# Side-chain changes in a minibinder against HypA

The target is the bacterial hydrogenase maturation factor HypA.

Target sequence: MHELSIAHALVETALASLPRSGVRRVTAVHLRLGALSGVVRDALEFCYGIATEGTLLSNSVLRIQEVPAVVYCGRCQEEREAGPELILVCPVCGELCGGLRRGKELDLESVEIEVEDDDNPGPGNP

Starting binder sequence: QNLPDGTRRLILPLNVEEIDGIYHVEMMAFDKNGKLLRRERRTVKSPEDARIAFRDFIEEVIQ

No experiment stands behind the structures or binding outcomes described here; all are computed predictions.

## Ile62Tyr

Set against the starting design, the first running best, Ile62Tyr is at a large predicted disadvantage. Ile62, in the binder's helix, packs against target Val115, whereas the tyrosine mutant cannot be placed on the target with confidence. The aromatic ring may be too bulky for this site.

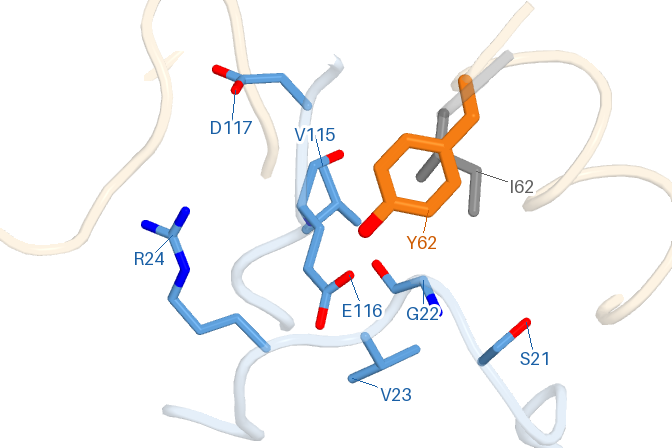
Ile62Tyr overlaid on the earlier pose near target Gly22 and Val115, with the old side chain gray, the new one orange and target residues blue. Dashes in these pictures mark polar contacts in a single prediction; the text counts only contacts that most of the models share.

## Ile62Val

The predicted effect of Ile62Val on binding is neutral. Valine keeps the contact with target Val115 despite being one carbon smaller, so a compact, branched hydrophobic group appears sufficient. Isoleucine is retained.

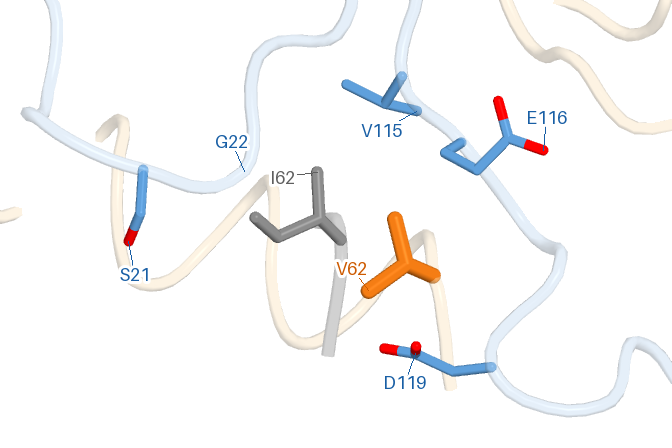
Ile62Val beside target Gly22 and Val115.

## Arg9Tyr

In the prediction, Arg9Tyr seems to hurt binding badly. Arg9, on the binder's first strand, forms a salt bridge with target Glu112. Tyrosine has no positive charge to offer, but the mutant yields no reliable complex, so the cause remains uncertain.

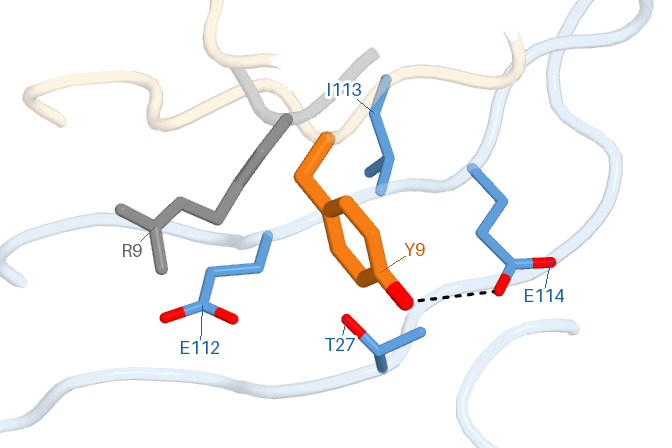
Arg9Tyr near target Glu112, Ile113 and Glu114.

## Arg9Pro

According to the model, Arg9Pro probably enhances recognition of the target greatly. The salt bridge with target Glu112 disappears, and proline only grazes Ile113 and Glu114. Elsewhere, binder Thr7 trades target Glu114 for Arg24, binder Ile11 gains Glu112, and binder Arg51 gains Thr13. Binder Leu14 and Ile58 lose their packing against target Val111 and Ile113, respectively.

Proline restricts the backbone and may settle the strand in a shape that suits the target. The salt bridge is evidently dispensable, so its loss alone is unlikely to explain the tyrosine result. This mutant becomes the running best.

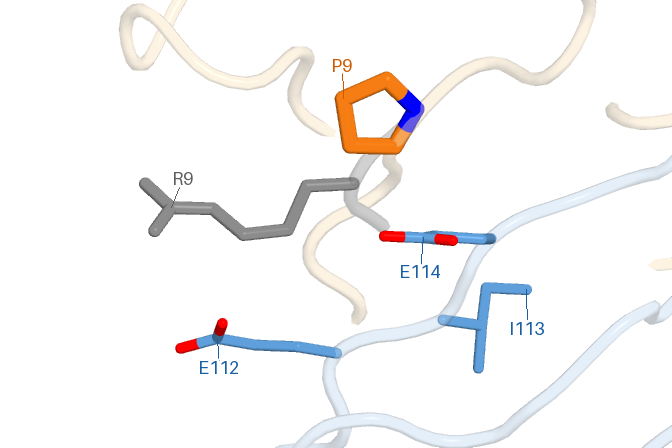
Arg9Pro alongside target Glu112, Ile113 and Glu114.

## Leu12Met

Leu12Met is expected to make the binder bind less well. Both residues, in the first strand, form a backbone hydrogen bond with target Val111 and pack against Val111 and Ile113. The mutant even adds contacts from binder Thr7 to target Glu114 and from binder Ile58 to target Leu18. The contacts do not account for the decline, though flexible methionine may cost more to hold in place.

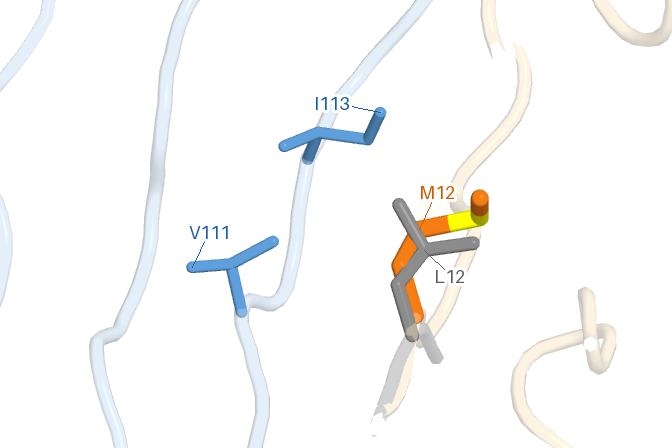
Leu12Met facing target Val111 and Ile113.

## Leu10Val

The Leu10Val change severely hurts predicted binding. Like leucine, valine at this strand position forms a backbone hydrogen bond with target Ile113 and packs against Ile113 and Val115. Since the partners are the same, any explanation is tentative: the shorter side chain may fill the space between them less completely.

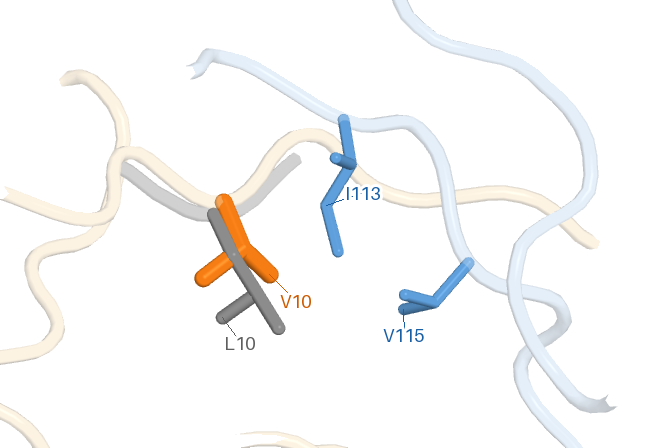
Leu10Val facing target Ile113 and Val115.

## Ile62Tyr with Pro9 present

When Ile62Tyr is compared with the proline-containing running best, the predicted advantage lies heavily with the running best. Ile62 now touches target Gly22 as well as Val115, and tyrosine again leaves the complex without a dependable arrangement. The repetition suggests a limit on size that holds in both backgrounds.

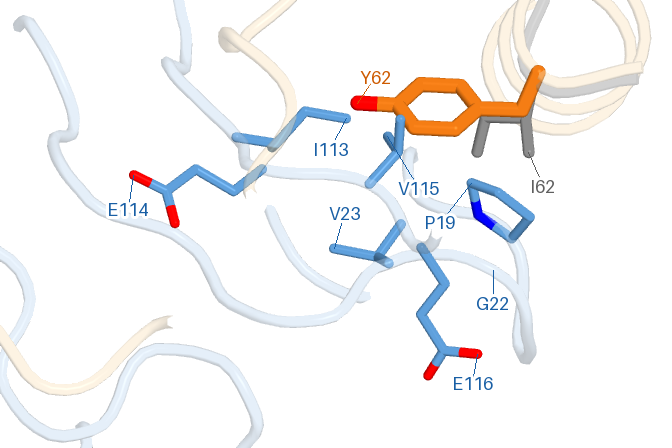
Ile62Tyr superimposed on the earlier pose near target Pro19, Gly22 and Val115.

## Leu12Phe

For Leu12Phe, the computed effect on binding is unfavorable. Phenylalanine preserves the backbone hydrogen bond with target Val111 and the packing against Val111 and Ile113. However, binder Leu10 stops packing against Ile113, and binder Arg55 loses target Pro19. The ring may be accommodated at its neighbors' expense. Together with methionine, it suggests that this site prefers a compact side chain.

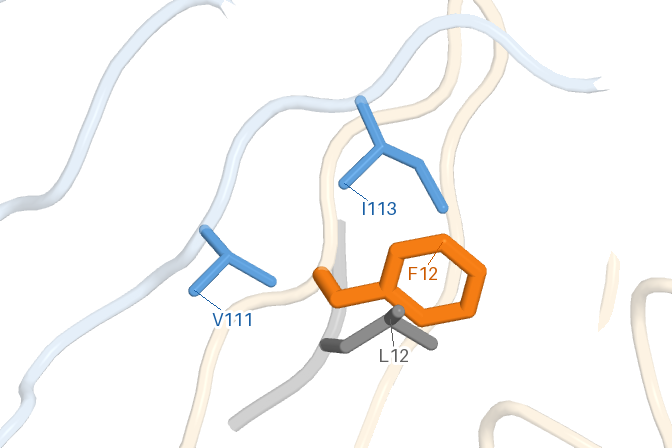
Leu12Phe against target Val111 and Ile113.

## Gly6His

Gly6His appears neutral for predicted binding. In this binder loop, glycine and histidine make the same backbone hydrogen bond with target Asp117. A main-chain interaction needs no particular side chain, which probably explains the tolerance. Glycine stays.

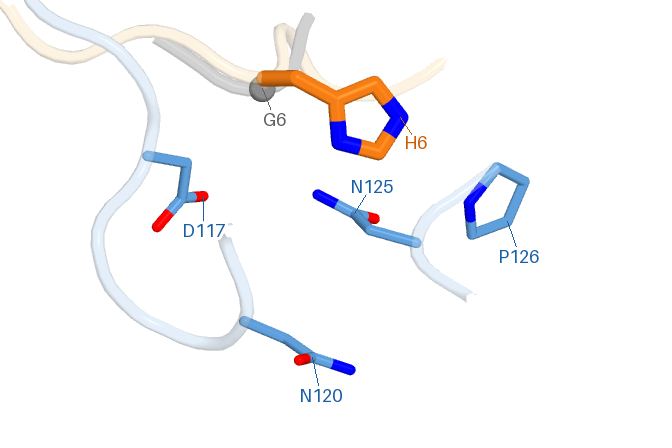
Gly6His near target Asp117 and Asn120.

## Phe54Ser

By the model's account, Phe54Ser probably impairs recognition of the target severely. Phe54, in the binder's helix, packs against target Ser17. Serine instead forms a hydrogen bond to the Ser17 backbone, and binder Arg55 gains one to the backbone of target Ala16. These bonds apparently cannot replace a large nonpolar surface, which may also support the binder's own fold.

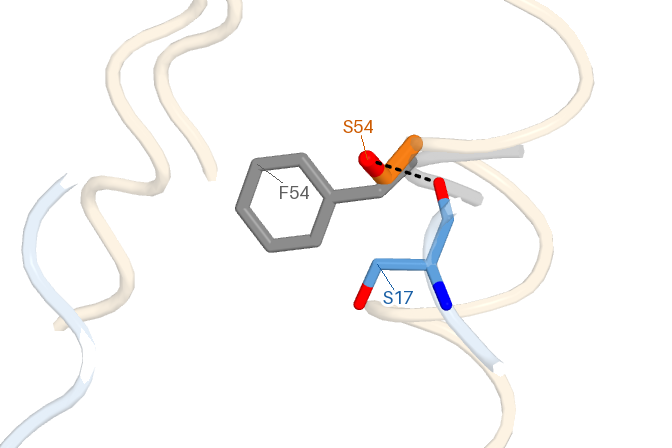
Phe54Ser next to target Ser17.

## Pro9Leu

Pro9Leu is predicted to make the binder bind far worse. Proline has only a glancing contact with target Ile113 and Glu114, yet with leucine no convincing complex emerges. Leucine and tyrosine offer neither proline's backbone restraint nor arginine's salt bridge, which may be why both fare poorly.

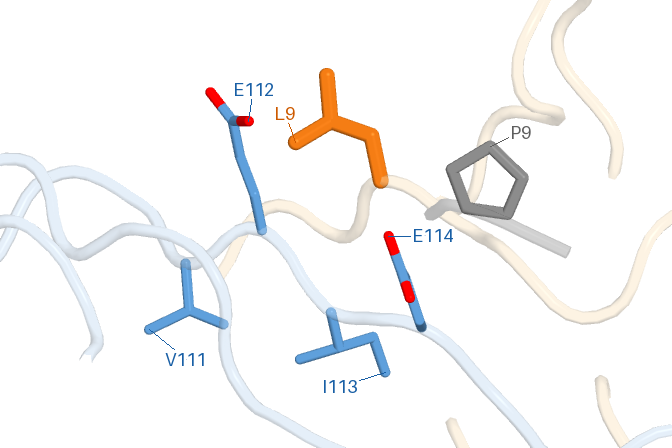
Pro9Leu laid over the earlier pose beside target Glu112, Ile113 and Glu114.

## Leu10Met

The Leu10Met change is neutral for modelled binding. Methionine keeps the backbone hydrogen bond with target Ile113 and the packing against Val115, but no longer packs against Ile113. Valine keeps both partners and does much worse, so side-chain reach may matter more here than touching both. Leucine is kept.

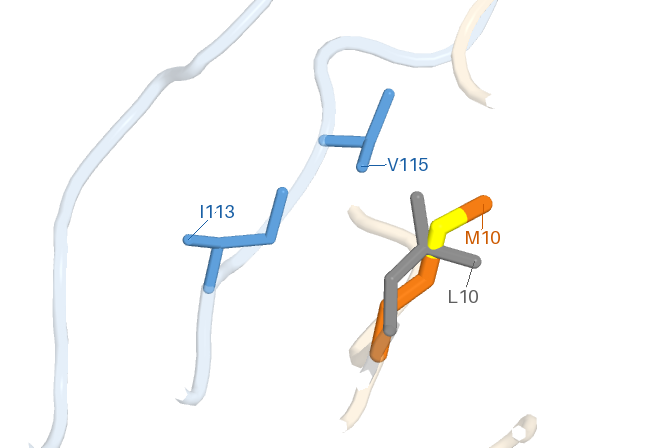
Leu10Met beside target Ile113 and Val115.

## Ile62Trp

Between Ile62Trp and the running best, the prediction strongly favors the running best. Isoleucine rests against target Gly22 and Val115, while the tryptophan mutant has no well-defined placement. Failure with both aromatic residues and tolerance of valine point to a site with little spare room.

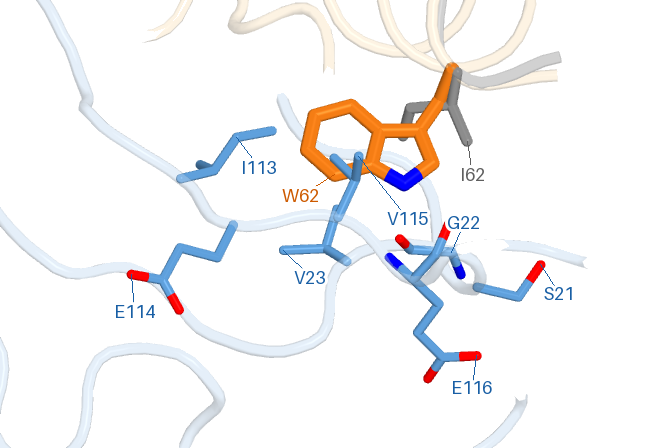
Ile62Trp overlaid on the earlier pose near target Gly22, Val23 and Val115.

## Leu14Ile

The computed verdict on Leu14Ile is neutral. In the loop after the binder's first strand, isoleucine maintains the backbone hydrogen bond with target Glu109 and the packing against Leu108, losing only the contact with Ser110. Either isomer seems to supply enough hydrophobic surface, and leucine remains.

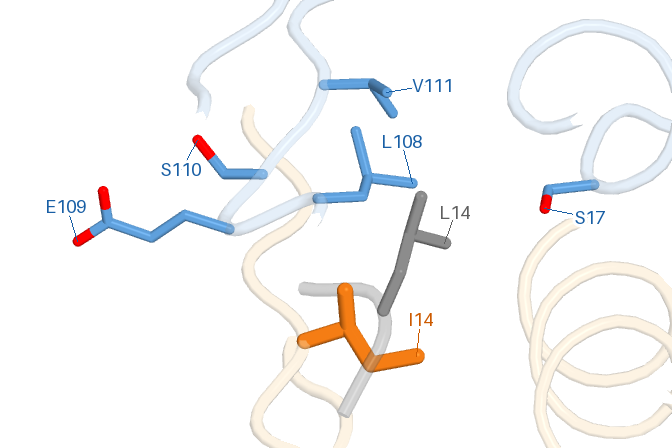
Leu14Ile near target Leu108, Glu109 and Ser110.

## Arg8Asn

Arg8Asn seems to make no difference to predicted binding. Arg8, in the first strand, packs against target Val115 and pairs with it backbone to backbone. Asparagine packs against Glu114 and Val115 and has a different hydrogen bond to the Val115 backbone. Binder Gly6 loses its bond with target Asp117, and binder Thr7 loses target Arg24. The gains and losses may balance, and a positive charge appears unnecessary. The change is not carried forward.

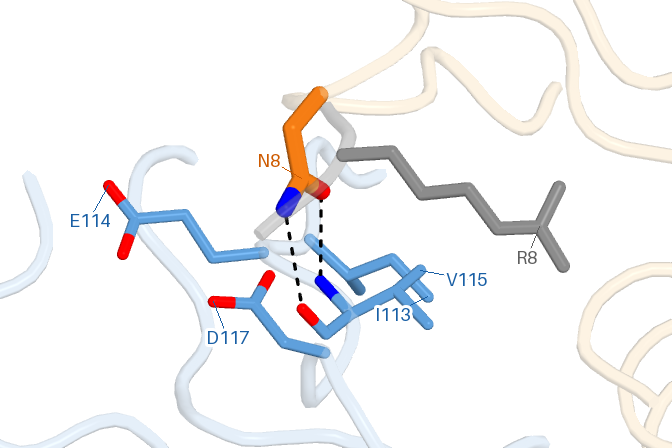
Arg8Asn alongside target Glu114, Val115 and Asp117.

## Leu12Ile

The model indicates that Leu12Ile probably enhances recognition of the target. The backbone hydrogen bond with target Val111 and the packing against Val111 and Ile113 persist, so new partners do not explain the gain. Isoleucine branches at its β-carbon, a shape that favors strands, and may fit more snugly than leucine, methionine or phenylalanine. The mutant, carrying Arg9Pro+Leu12Ile, becomes the running best.

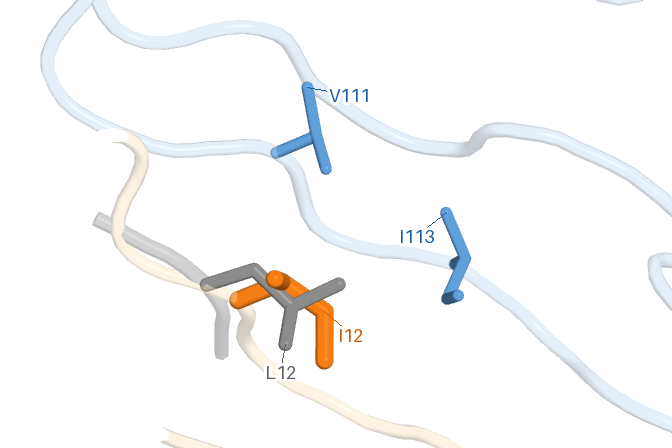
Leu12Ile facing target Val111 and Ile113.

## Val16Thr

With Val16Thr, the binder is expected to bind much as before. Neither residue, on the binder's second strand, makes a lasting contact with the target, and the two have similar shapes. Valine is retained.

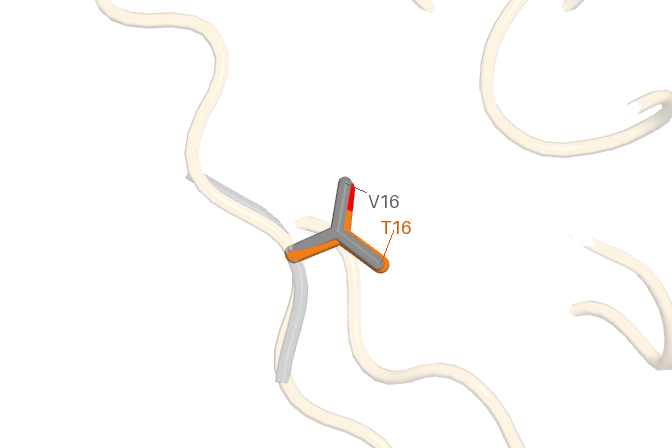
Val16Thr, with no target residue near enough to be drawn.

## Arg8His

The Arg8His change hurts predicted binding. Histidine still packs against target Val115 but loses the backbone hydrogen bond to it. Binder Thr7 also loses Val115, and binder Ile12 loses target Ile113. Unlike asparagine, histidine supplies no substitute bond, which suggests that hydrogen bonding to the Val115 backbone is what matters at this position.

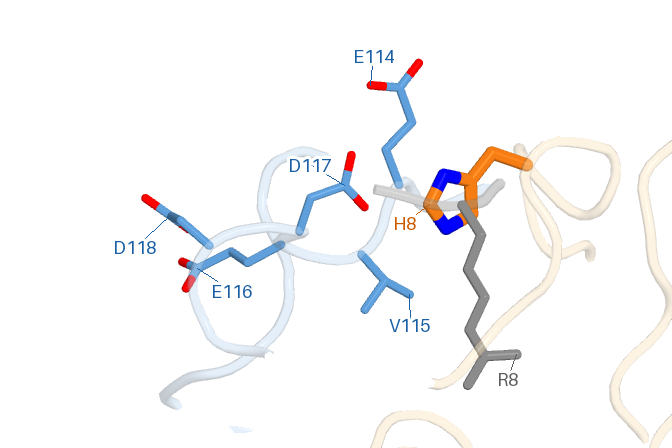
Arg8His near target Glu114, Val115 and Glu116.

## Ile11Thr

Against the running best, Ile11Thr has the predicted advantage. Ile11, in the first strand, packs against target Glu112, whereas threonine only brushes Ser110, Val111 and Glu112. Reduced contact does not itself explain the gain. Threonine keeps the β-branch suited to a strand, and its polarity may be more compatible with the nearby glutamate. The change is carried forward.

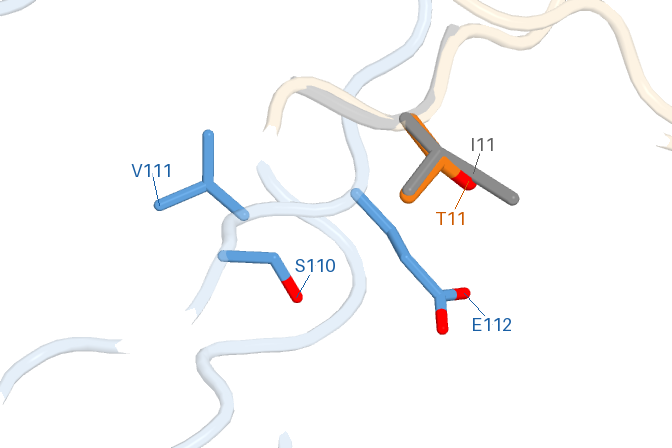
Ile11Thr beside target Ser110, Val111 and Glu112.

## Arg9Pro+Ile11Thr+Leu12Ile

The best design overall carries these three changes. It is predicted to bind far better than the starting design, and its interface is modelled with confidence.

Final binder sequence: QNLPDGTRPLTIPLNVEEIDGIYHVEMMAFDKNGKLLRRERRTVKSPEDARIAFRDFIEEVIQ

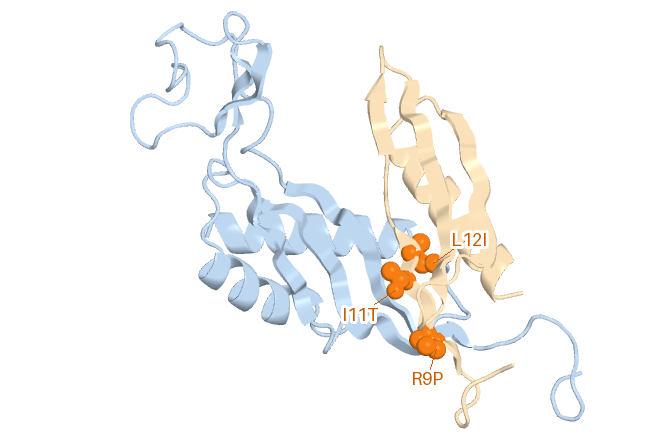
The final complex, with the target pale blue, the binder pale orange and the side chains of Arg9Pro+Ile11Thr+Leu12Ile as orange spheres.

## What HypA wants from a binder

The predictions favor a binder that pairs a strand with the target's own. Binder Arg8, Leu10, Ile12 and Leu14 form backbone hydrogen bonds with target Val115, Ile113, Val111 and Glu109, respectively, while their side chains cover Val115, Ile113, Val111 and Leu108. Position 8 accepts arginine or asparagine, both of which bond to the Val115 backbone. Position 10 needs the reach of leucine or methionine, position 12 does best with isoleucine, and position 14 accepts leucine or isoleucine. Between them, proline at 9 and threonine at 11 are favored despite making little contact.

The binder's helix supplies the other main surface. Arg51 lies against target Thr13 and Ala16, Phe54 against Ser17, and Arg55, Ile58 and Glu59 around Pro19. The predictions favor keeping the large nonpolar residue at 54 and a compact, branched one at 62, which meets target Gly22 and Val115.

The substitutions to avoid, by the same predictions, are histidine at 8, tyrosine or leucine at 9, valine at 10, methionine or phenylalanine at 12, serine at 54, and tyrosine or tryptophan at 62.